Substitutions in a nanobody against a Deinococcus malanensis cupin domain-containing protein

The target sequence: MTSGSWVGATTMLEDTYSGKVAPTEHDQQPWQHHPYWQVARRDLIGALAGAQHCELSEQQAEPGGYVPIHHHDVEEIITVLSGTLSVMMDGQYFEMHAPSSVLIRPGVEHGWRNKSMSSATFLVYFPAQDPVSHWREPKARFEATSPQSELDSGLVACQLEFVRLERSLAG

The starting nanobody: QVQLQESGGGLVQAGGSLRLSCKASGILVSDSNVTWYRQAPGKERELVALIFIDDDTNTVDSVKGRFTISRDNVQNTVYLEMNNLKPEDTAVYYCNAVSHEKAKQYWGQGTQVTVSS

Here is the predicted structure of the unmutated complex.
Amino acid sequence: MTSGSWVGATTMLEDTYSGKVAPTEHDQQPWQHHPYWQVARRDLIGALAGAQHCELSEQQAEPGGYVPIHHHDVEEIITVLSGTLSVMMDGQYFEMHAPSSVLIRPGVEHGWRNKSMSSATFLVYFPAQDPVSHWREPKARFEATSPQSELDSGLVACQLEFVRLERSLAG
Amino acid sequence: QVQLQESGGGLVQAGGSLRLSCKASGILVSDSNVTWYRQAPGKERELVALIFIDDDTNTVDSVKGRFTISRDNVQNTVYLEMNNLKPEDTAVYYCNAVSHEKAKQYWGQGTQVTVSS
């Protein structure tokens, strides 16, 4: 049953994965572009592929591309496949060169940018679907506003809302 | 109304210098990532240099050591200092600003740089 155990296990679990046993071809997945971060993403594994508790996407950052400081309530894994990604995590700076991976634990503030002159391609894994992003505003804006304005500014500057709205309207 | 205005281009002999300016209105360059691009006749637009909101910078290899990008937050202007210019630097130069406050990117109209032999 060793090399054939995959087949045996499949017969014991037939129809639990109906129609979702084929690999996802990355190059056949549509890109979704952020209107100003100069980043694109494409969904690889998620609800459409039958996932119930996780998601995997591929992202491509052009030179100057970035995501602002934020955190999630779940773990995140970033794996750089090509190029270089500059990462801010928990108040520290480091660069990820392909191939490399990093674990971002729940609640850890992080952001990244492509400071190189070439595109960077990386995978983003979450053990959740559509995890919430909790955005952080720059300190200068916070010092110019009240505590209520800080909450409102977080909602207005929430890049997650821009990405989701832009993609849902652009189709 | 947001506007980016490039200036400082012109005709210069090889080995010469120019300083390009990208003056912003309606947004703050201090709240922006600003990038210089160039496009030569018959060629694709290419990235030249970028400066981030924390003043970190980078330049493409073909201009490294010759071009410097910098920012003046008081004048709300980003500069591209170009030294030891070569004929292959001939292009229209554009600035692009990605404004965090406006959640948009903006382009200037471009300024011509012509380097003669």
């Amino acid at each position: 049953m060793t090399s054939g155990s995959w087949v045996g296990a499949t017969t014991m679990l037939e129809d639990t994965y109906s129609g979702k046993v084929a690999p996802t071809e990355h190059d056949q997945q549509p890109w979704q572009h952020h209107p100003y971060w100069q980043v694109a993403r494409r969904d690889l594994i998620g609800a459409l592929a039958g996932a119930q508790h996780c998601e995997l996407s591929e992202q491509q950052a052009e030179p100057g591309g970035y995501v602002p400081i934020h955190h999630h309530d779940v773990e995140e894994i970033i794996t750089v496949l090509s190029g270089t990604l500059s990462v801010m995590m928990d108040g520290q700076y480091f660069e990820m060169h392909a191939p490399s991976s990093v674990l971002i634990r729940p609640g850890v503030e992080h952001g990244w940018r492509n400071k190189s002159m070439s595109s960077a391609t990386f995978l983003v894994y979450f053990p959740a679907q559509d995890p919430v992003s909790h955005w952080r505003e720059p300190k200068a804006r916070f010092e110019a506003t009240s505590p209520q304005s800080e909450l409102d500014s977080g909602l207005v500057a929430c890049q997650l809302e821009f990405v989701r709205l832009e993609r849902s309207l652009a189709g | 109304q947001v506007q980016l205005q490039e200036s400082g281009g012109g005709l210069v002999q090889a080995g010469g210098s120019l300083r390009l300016s990208c003056k912003a209105s309606g947004i703050l360059v201090s709240d922006s990532n600003v990038t210089w691009y160039r496009q030569a006749p018959g060629k694709e637009r290419e990235l030249v240099a970028l400066i981030f909101i924390d003043d970190d910078t980078n330049t493409v290899d073909s201009v490294k050591g010759r071009f410097t990008i910098s920012r003046d937050n008081v004048q709300n202007t980003v500069y591209l200092e170009m030294n030891n210019l070569k004929p292959e630097d001939t292009a229209v130069y554009y600035c692009n600003a990605v404004s965090h406050e406006k959640a948009k990117q903006y382009w200037g109209q471009g300024t011509q740089v012509t380097v003669s032999s």

The site lay on strands and loops of the cupin protein. Nanobody Leu47 and Leu50 rested against target Pro63 and Met117, while Asp54 and Asp56, in the second binding loop (CDR2), faced target Arg113 and Lys115. The third loop (CDR3) leaned on target Tyr36. Numbering runs sequentially along each chain, without an antibody scheme. All structures and outcomes here were computed predictions, not measurements. Each round began from the baseline, the best design up to that point.

In round 1, D31K scored about level with the starting design, which remained the baseline. Neither aspartate nor lysine at this CDR1 position held a steady target contact, so the charge reversal probably had little to disturb.

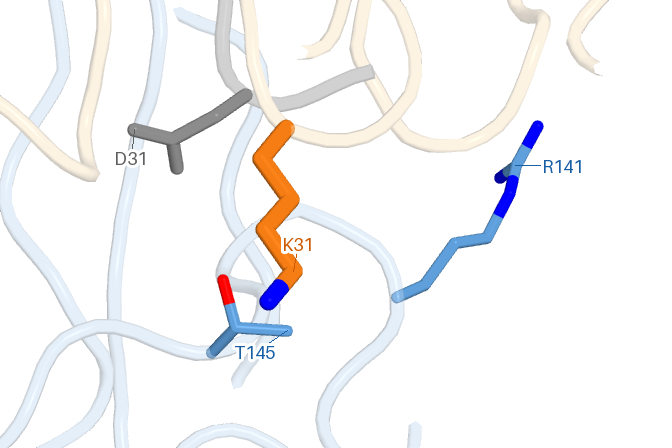
D31K, with the old side chain gray, the new one orange, and target Arg141 and Thr145 blue. Here and below, any dashes link polar atoms that lie close in one sampled model; the discussion ignores those that don't recur across predictions.

Round 2, L50F+D54N+D56I+Q105D, was far inferior by the score, and the nanobody could not be placed reliably. It removed both acids that paired with target Arg113 and Lys115 and enlarged the leucine beside target Pro63 and Met117. Either could have hurt, although the four substitutions were not separated.

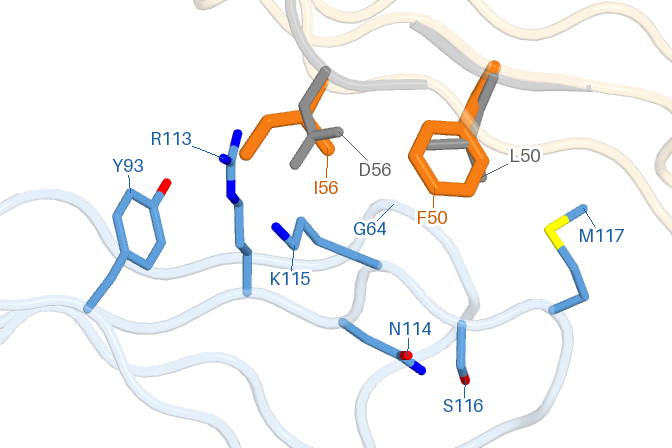
D56I and L50F overlaid on the earlier pose, near target Arg113, Lys115 and Met117.

H100D+A103R, in round 3, was superior by the score and became the baseline. His100 had only grazed target Tyr66, whereas Asp100 hydrogen-bonded to it and met target Gln159. Arg103 kept alanine's contact with target Tyr36 and also reached Leu155. A carboxylate suits a tyrosine hydroxyl, and arginine offers a long packing surface, so both may have contributed.

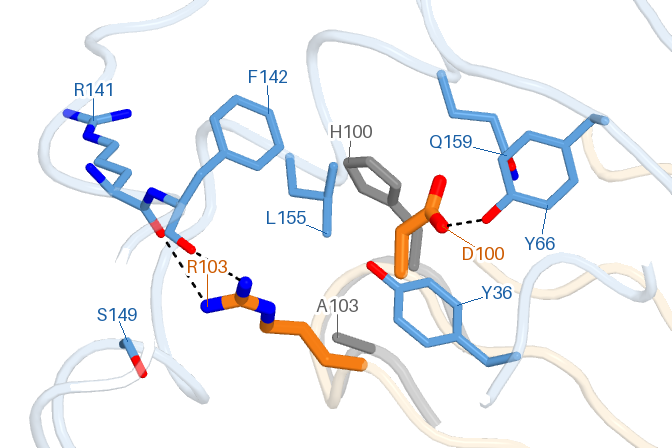
H100D+A103R near target Tyr36, Tyr66, Leu155 and Gln159, with the old nanobody overlaid on the new pose.

Round 4 tried E101Y+Q105R, which left the score essentially unchanged and was not kept. Tyr101 lay against target Val156, which glutamate had only brushed. Arg105 exchanged glutamine's hydrogen bond to the backbone of target Pro35 for packing against Gln38, perhaps an even trade.

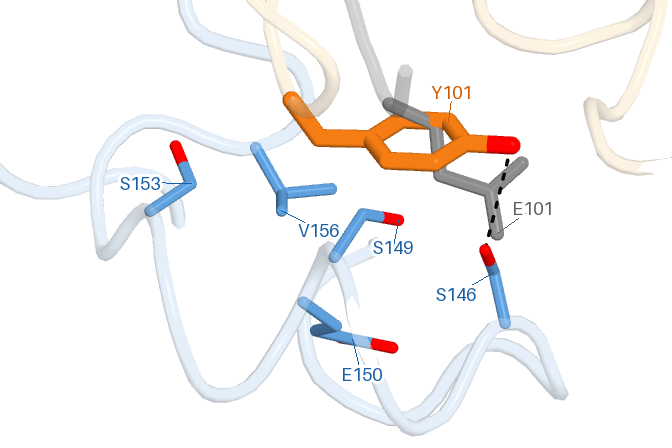
E101Y near target Ser149, Glu150 and Val156.

S99N+Q105R roughly tied with the baseline in round 5 and was set aside. Position 105 made the same trade, and Asn99 gave up only serine's marginal contact with target Tyr36.

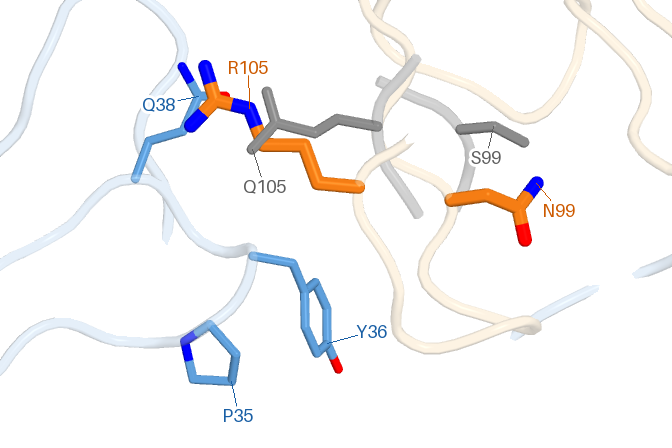
S99N+Q105R near target Pro35, Tyr36 and Gln38.

In round 6, L50N+D56W+N58V+R103L proved far inferior by the score, with no dependable pose. Asn50 put a polar group against nonpolar target Pro63 and Met117. Trp56 could not keep the salt bridge to target Lys115, and Val58 lacked an amide to bond with that residue's backbone. These mismatches plausibly added up, while the effect of shortening residue 103 beside target Tyr36 remained unknown.

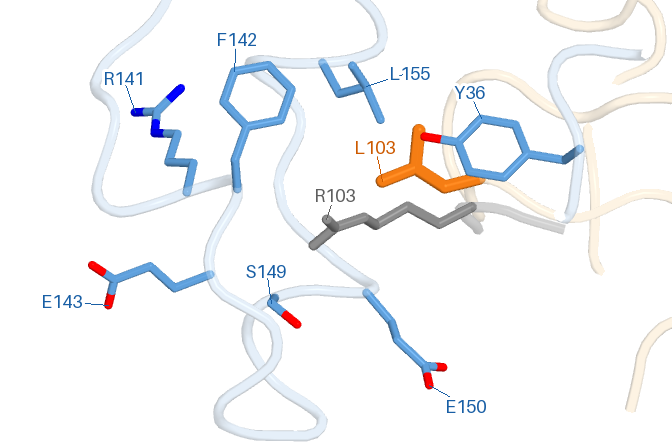
R103L overlaid on the earlier pose, near target Tyr36, Phe142 and Leu155.

Round 7, E101Y alone, made no appreciable difference to the score, and the baseline stood. The pose moved, and the tyrosine found no lasting partner in place of glutamate's faint contact with target Val156.

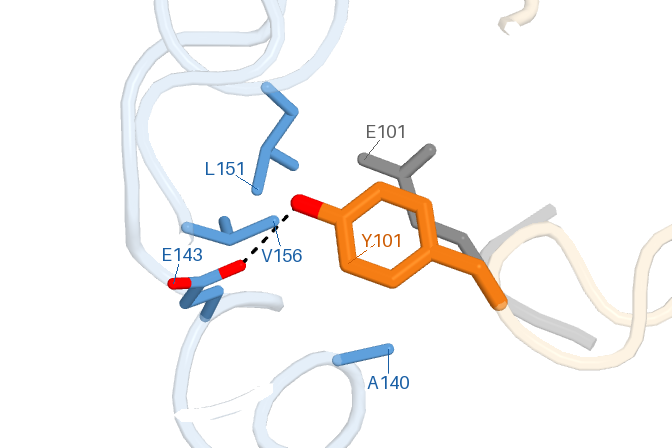
E101Y near target Leu151 and Val156, with the old nanobody overlaid on the new pose.

Round 8 combined I53T+S99N+E101Y+Q105R, which was superior by the score and was carried forward. Thr53 lost isoleucine's packing against target Gln159, Leu160 and Val163. Tyr101 now lay on target Arg141 and Phe142, helix residues whose flat groups suit an aromatic ring. Arg105 met target Tyr36 and Gln38, nanobody Tyr37 gained a hydrogen bond to that glutamine, and Asn99 stayed peripheral. The three CDR3 substitutions had been neutral in smaller sets, so releasing position 53 may have let the loop settle differently, but I53T was never tested alone.

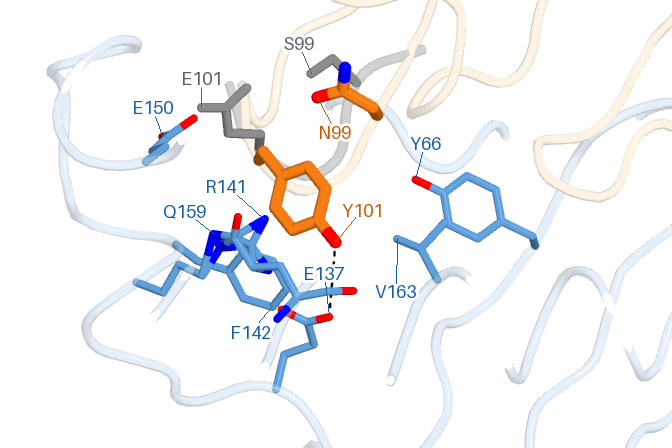
E101Y and S99N near target Tyr66, Arg141 and Phe142, with the old nanobody overlaid on the new pose.

N58I+V98L, in round 9, was far inferior to this new baseline by the score. Ile58 still touched target Lys115 and Met117 but lost the hydrogen bond to the lysine's backbone. Leu98 reached target Tyr66 as well as Tyr36. The nanobody shifted, parting Leu50 from target Pro63 and Phe52 from target Gly64. The missing bond, the extra bulk or both may have unseated CDR2.

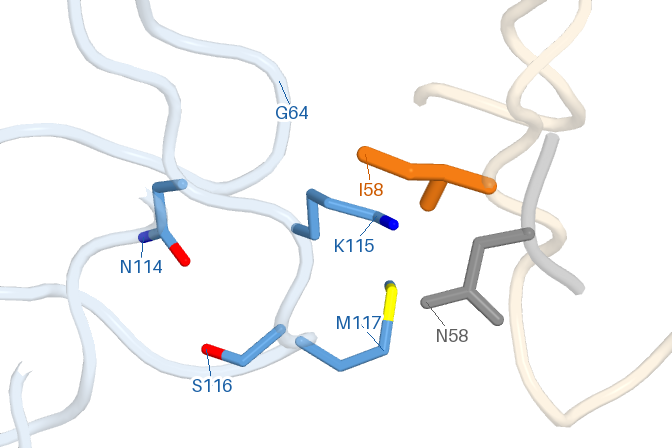
N58I near target Lys115, Ser116 and Met117.

Round 10 introduced L50W+D56V+V98M+D100L and gave a far inferior score, without a credible binding geometry. Valine could not replace Asp56's salt bridges, nor leucine Asp100's hydrogen bonds to target Trp37 and Tyr66. The larger residues at 50 and 98 may also have crowded the interface.

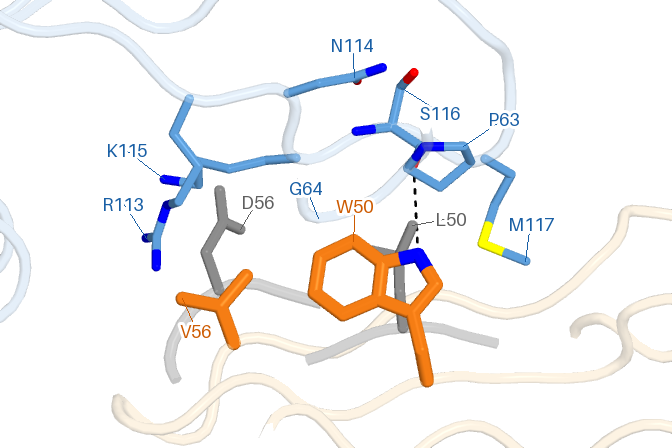
L50W and D56V near target Pro63, Arg113, Lys115 and Met117.

The single substitution D56G, in round 11, was far inferior by the score. Asp56 had bridged target Arg113 and Lys115, whereas glycine made no steady contact, and the pose moved. Nanobody Asp54 picked up the lysine without rescuing the design. This isolated position 56 as important, most likely for its well-placed charge, though glycine may also have loosened the loop.

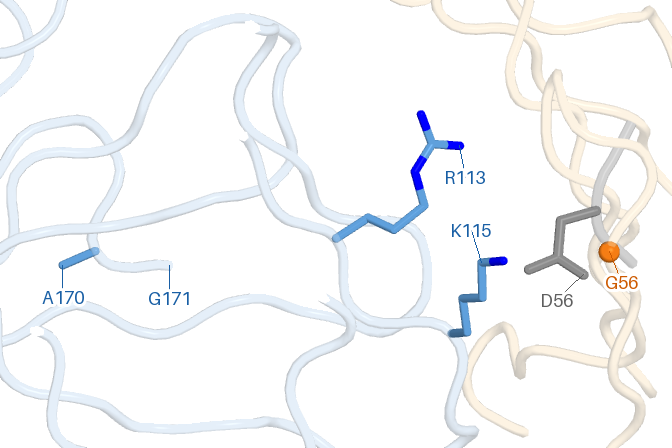
D56G near target Arg113 and Lys115.

By the score, D54L+T59V was inferior in round 12. Leu54 lost the salt bridge to target Arg113, while residue 59 only skimmed target Met117 before and after. The pose shifted, bringing Phe52 against target Asn114. The lost charge pair seemed the likelier cause, and the penalty was smaller than for removing Asp56.

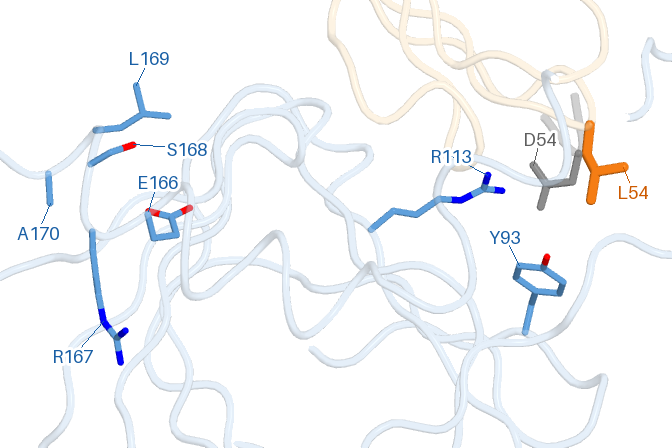
D54L near target Tyr93 and Arg113.

Round 13, N33S+F52L+T53V+N58I, came out far inferior by the score and yielded no trustworthy pose. Residues 33 and 53 had made little or no contact. Suspicion therefore fell on losing the Phe52 ring, which had covered target Gly64, Arg113 and Lys115, and again on losing Asn58's hydrogen bond.

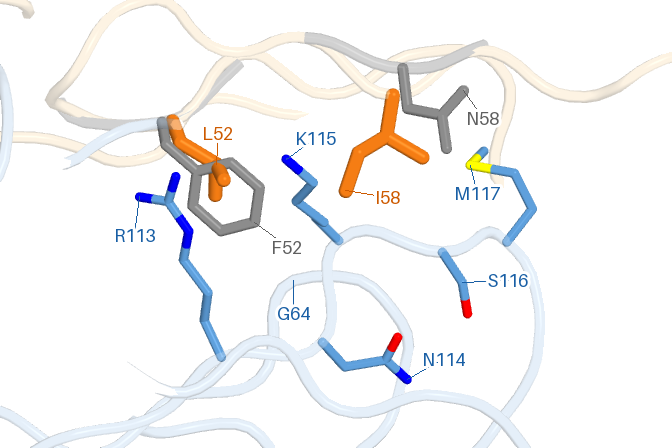
N58I and F52L overlaid on the earlier pose, near target Gly64, Lys115 and Met117.

In round 14, L50I+D54E+Y101S+R103K was inferior by the score. In a shifted pose, the longer Glu54 paired with target Arg113 and Lys115, but Asp56 lost that arginine. Ile50 made only glancing contacts, Ser101 left the target helix, and Lys103 stayed on target Tyr36. Keeping charge or hydrophobicity had not kept the CDR2 geometry, although the missing tyrosine could also explain the decline.

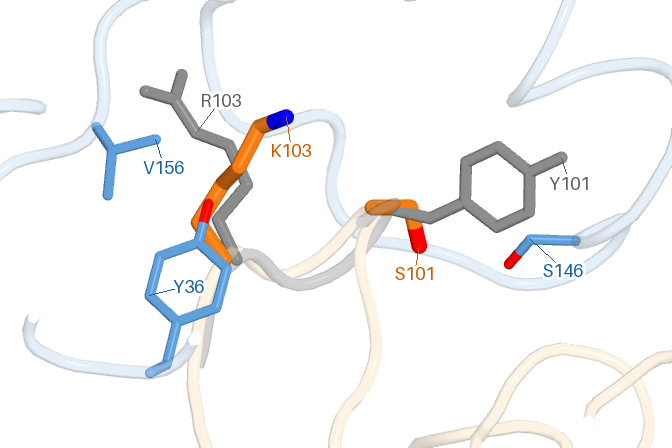
Y101S and R103K with target Tyr36, Ser146 and Val156, the old nanobody overlaid on the new pose.

K104G, in round 15, was superior by the score and became the baseline. Lysine and glycine both scarcely touched target Tyr36, so the benefit was probably indirect, with a more flexible backbone letting neighbours adjust. Val98 gained packing against target Tyr66 and Asp100 a hydrogen bond to target Tyr36, while nanobody Tyr37 lost its bond to target Gln38.

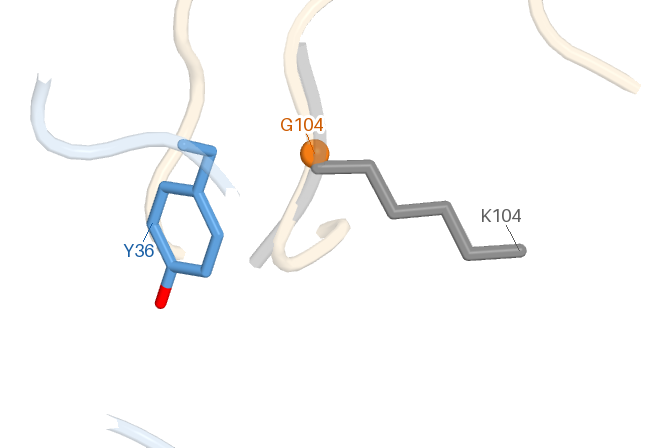
K104G near target Tyr36, with the old nanobody overlaid on the new pose.

Round 16 tested L50I+F52Y+N99Y+R103H, which was far inferior by the score and left the pose uncertain. It altered two CDR2 packing residues, enlarged the peripheral Asn99 and replaced the arginine lying against target Tyr36 and Phe142. The contacts could not single out a cause.

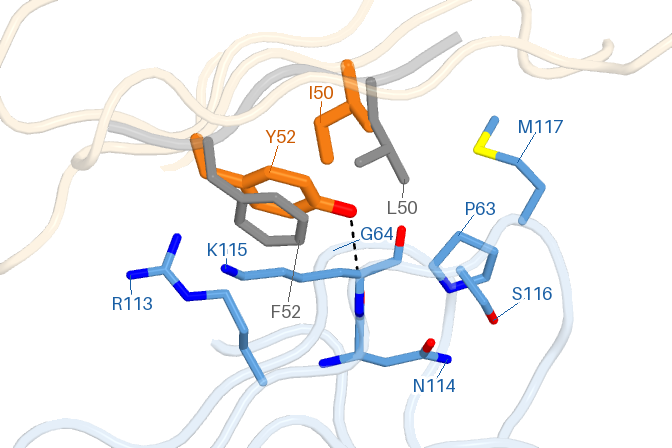
F52Y and L50I near target Pro63, Gly64, Arg113 and Met117.

The best design came from round 15 and carried I53T+S99N+H100D+E101Y+A103R+K104G+Q105R. It was far superior to the start by the score, with a confidently predicted interface.

Its sequence: QVQLQESGGGLVQAGGSLRLSCKASGILVSDSNVTWYRQAPGKERELVALIFTDDDTNTVDSVKGRFTISRDNVQNTVYLEMNNLKPEDTAVYYCNAVNDYKRGRYWGQGTQVTVSS

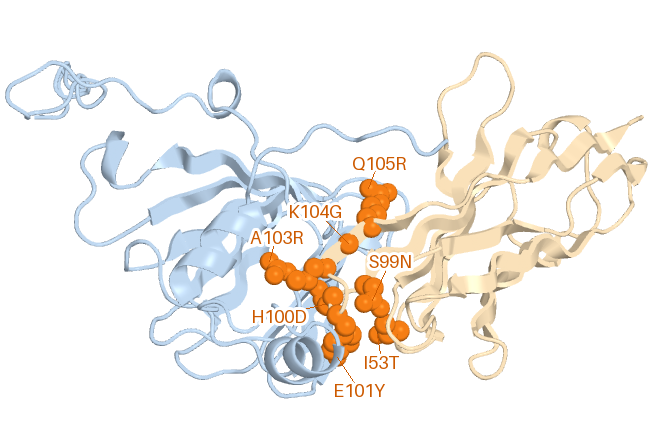
The final complex, with the target pale blue, the nanobody pale orange and side chains that differ from the start as orange spheres.

Against this target, the predictions favored keeping the original contacts in and around CDR2: leucines at 47 and 50 on target Pro63 and Met117, a phenyl ring at 52 over target Gly64, and an amide at 58 for the backbone of target Lys115. The basic pair of target Arg113 and Lys115 was best met by aspartates at 54 and especially 56.

In CDR3 they favored valine at 98 and a hydrogen-bonding aspartate at 100 for the aromatic patch of target Tyr36, Trp37 and Tyr66, with long arginines at 103 and 105 and glycine between them. Tyr101 ended up hydrogen-bonded to target Glu137 and Arg141, and the initially idle Asp31 paired with the same arginine. Designs fared poorly when they removed the acids at 54 or 56, made 58 or 100 hydrophobic, or reshaped 50 and 52. Of these preferences, only those at 56 and 104 were isolated by single substitutions; the rest were inferred from grouped changes and modelled contacts.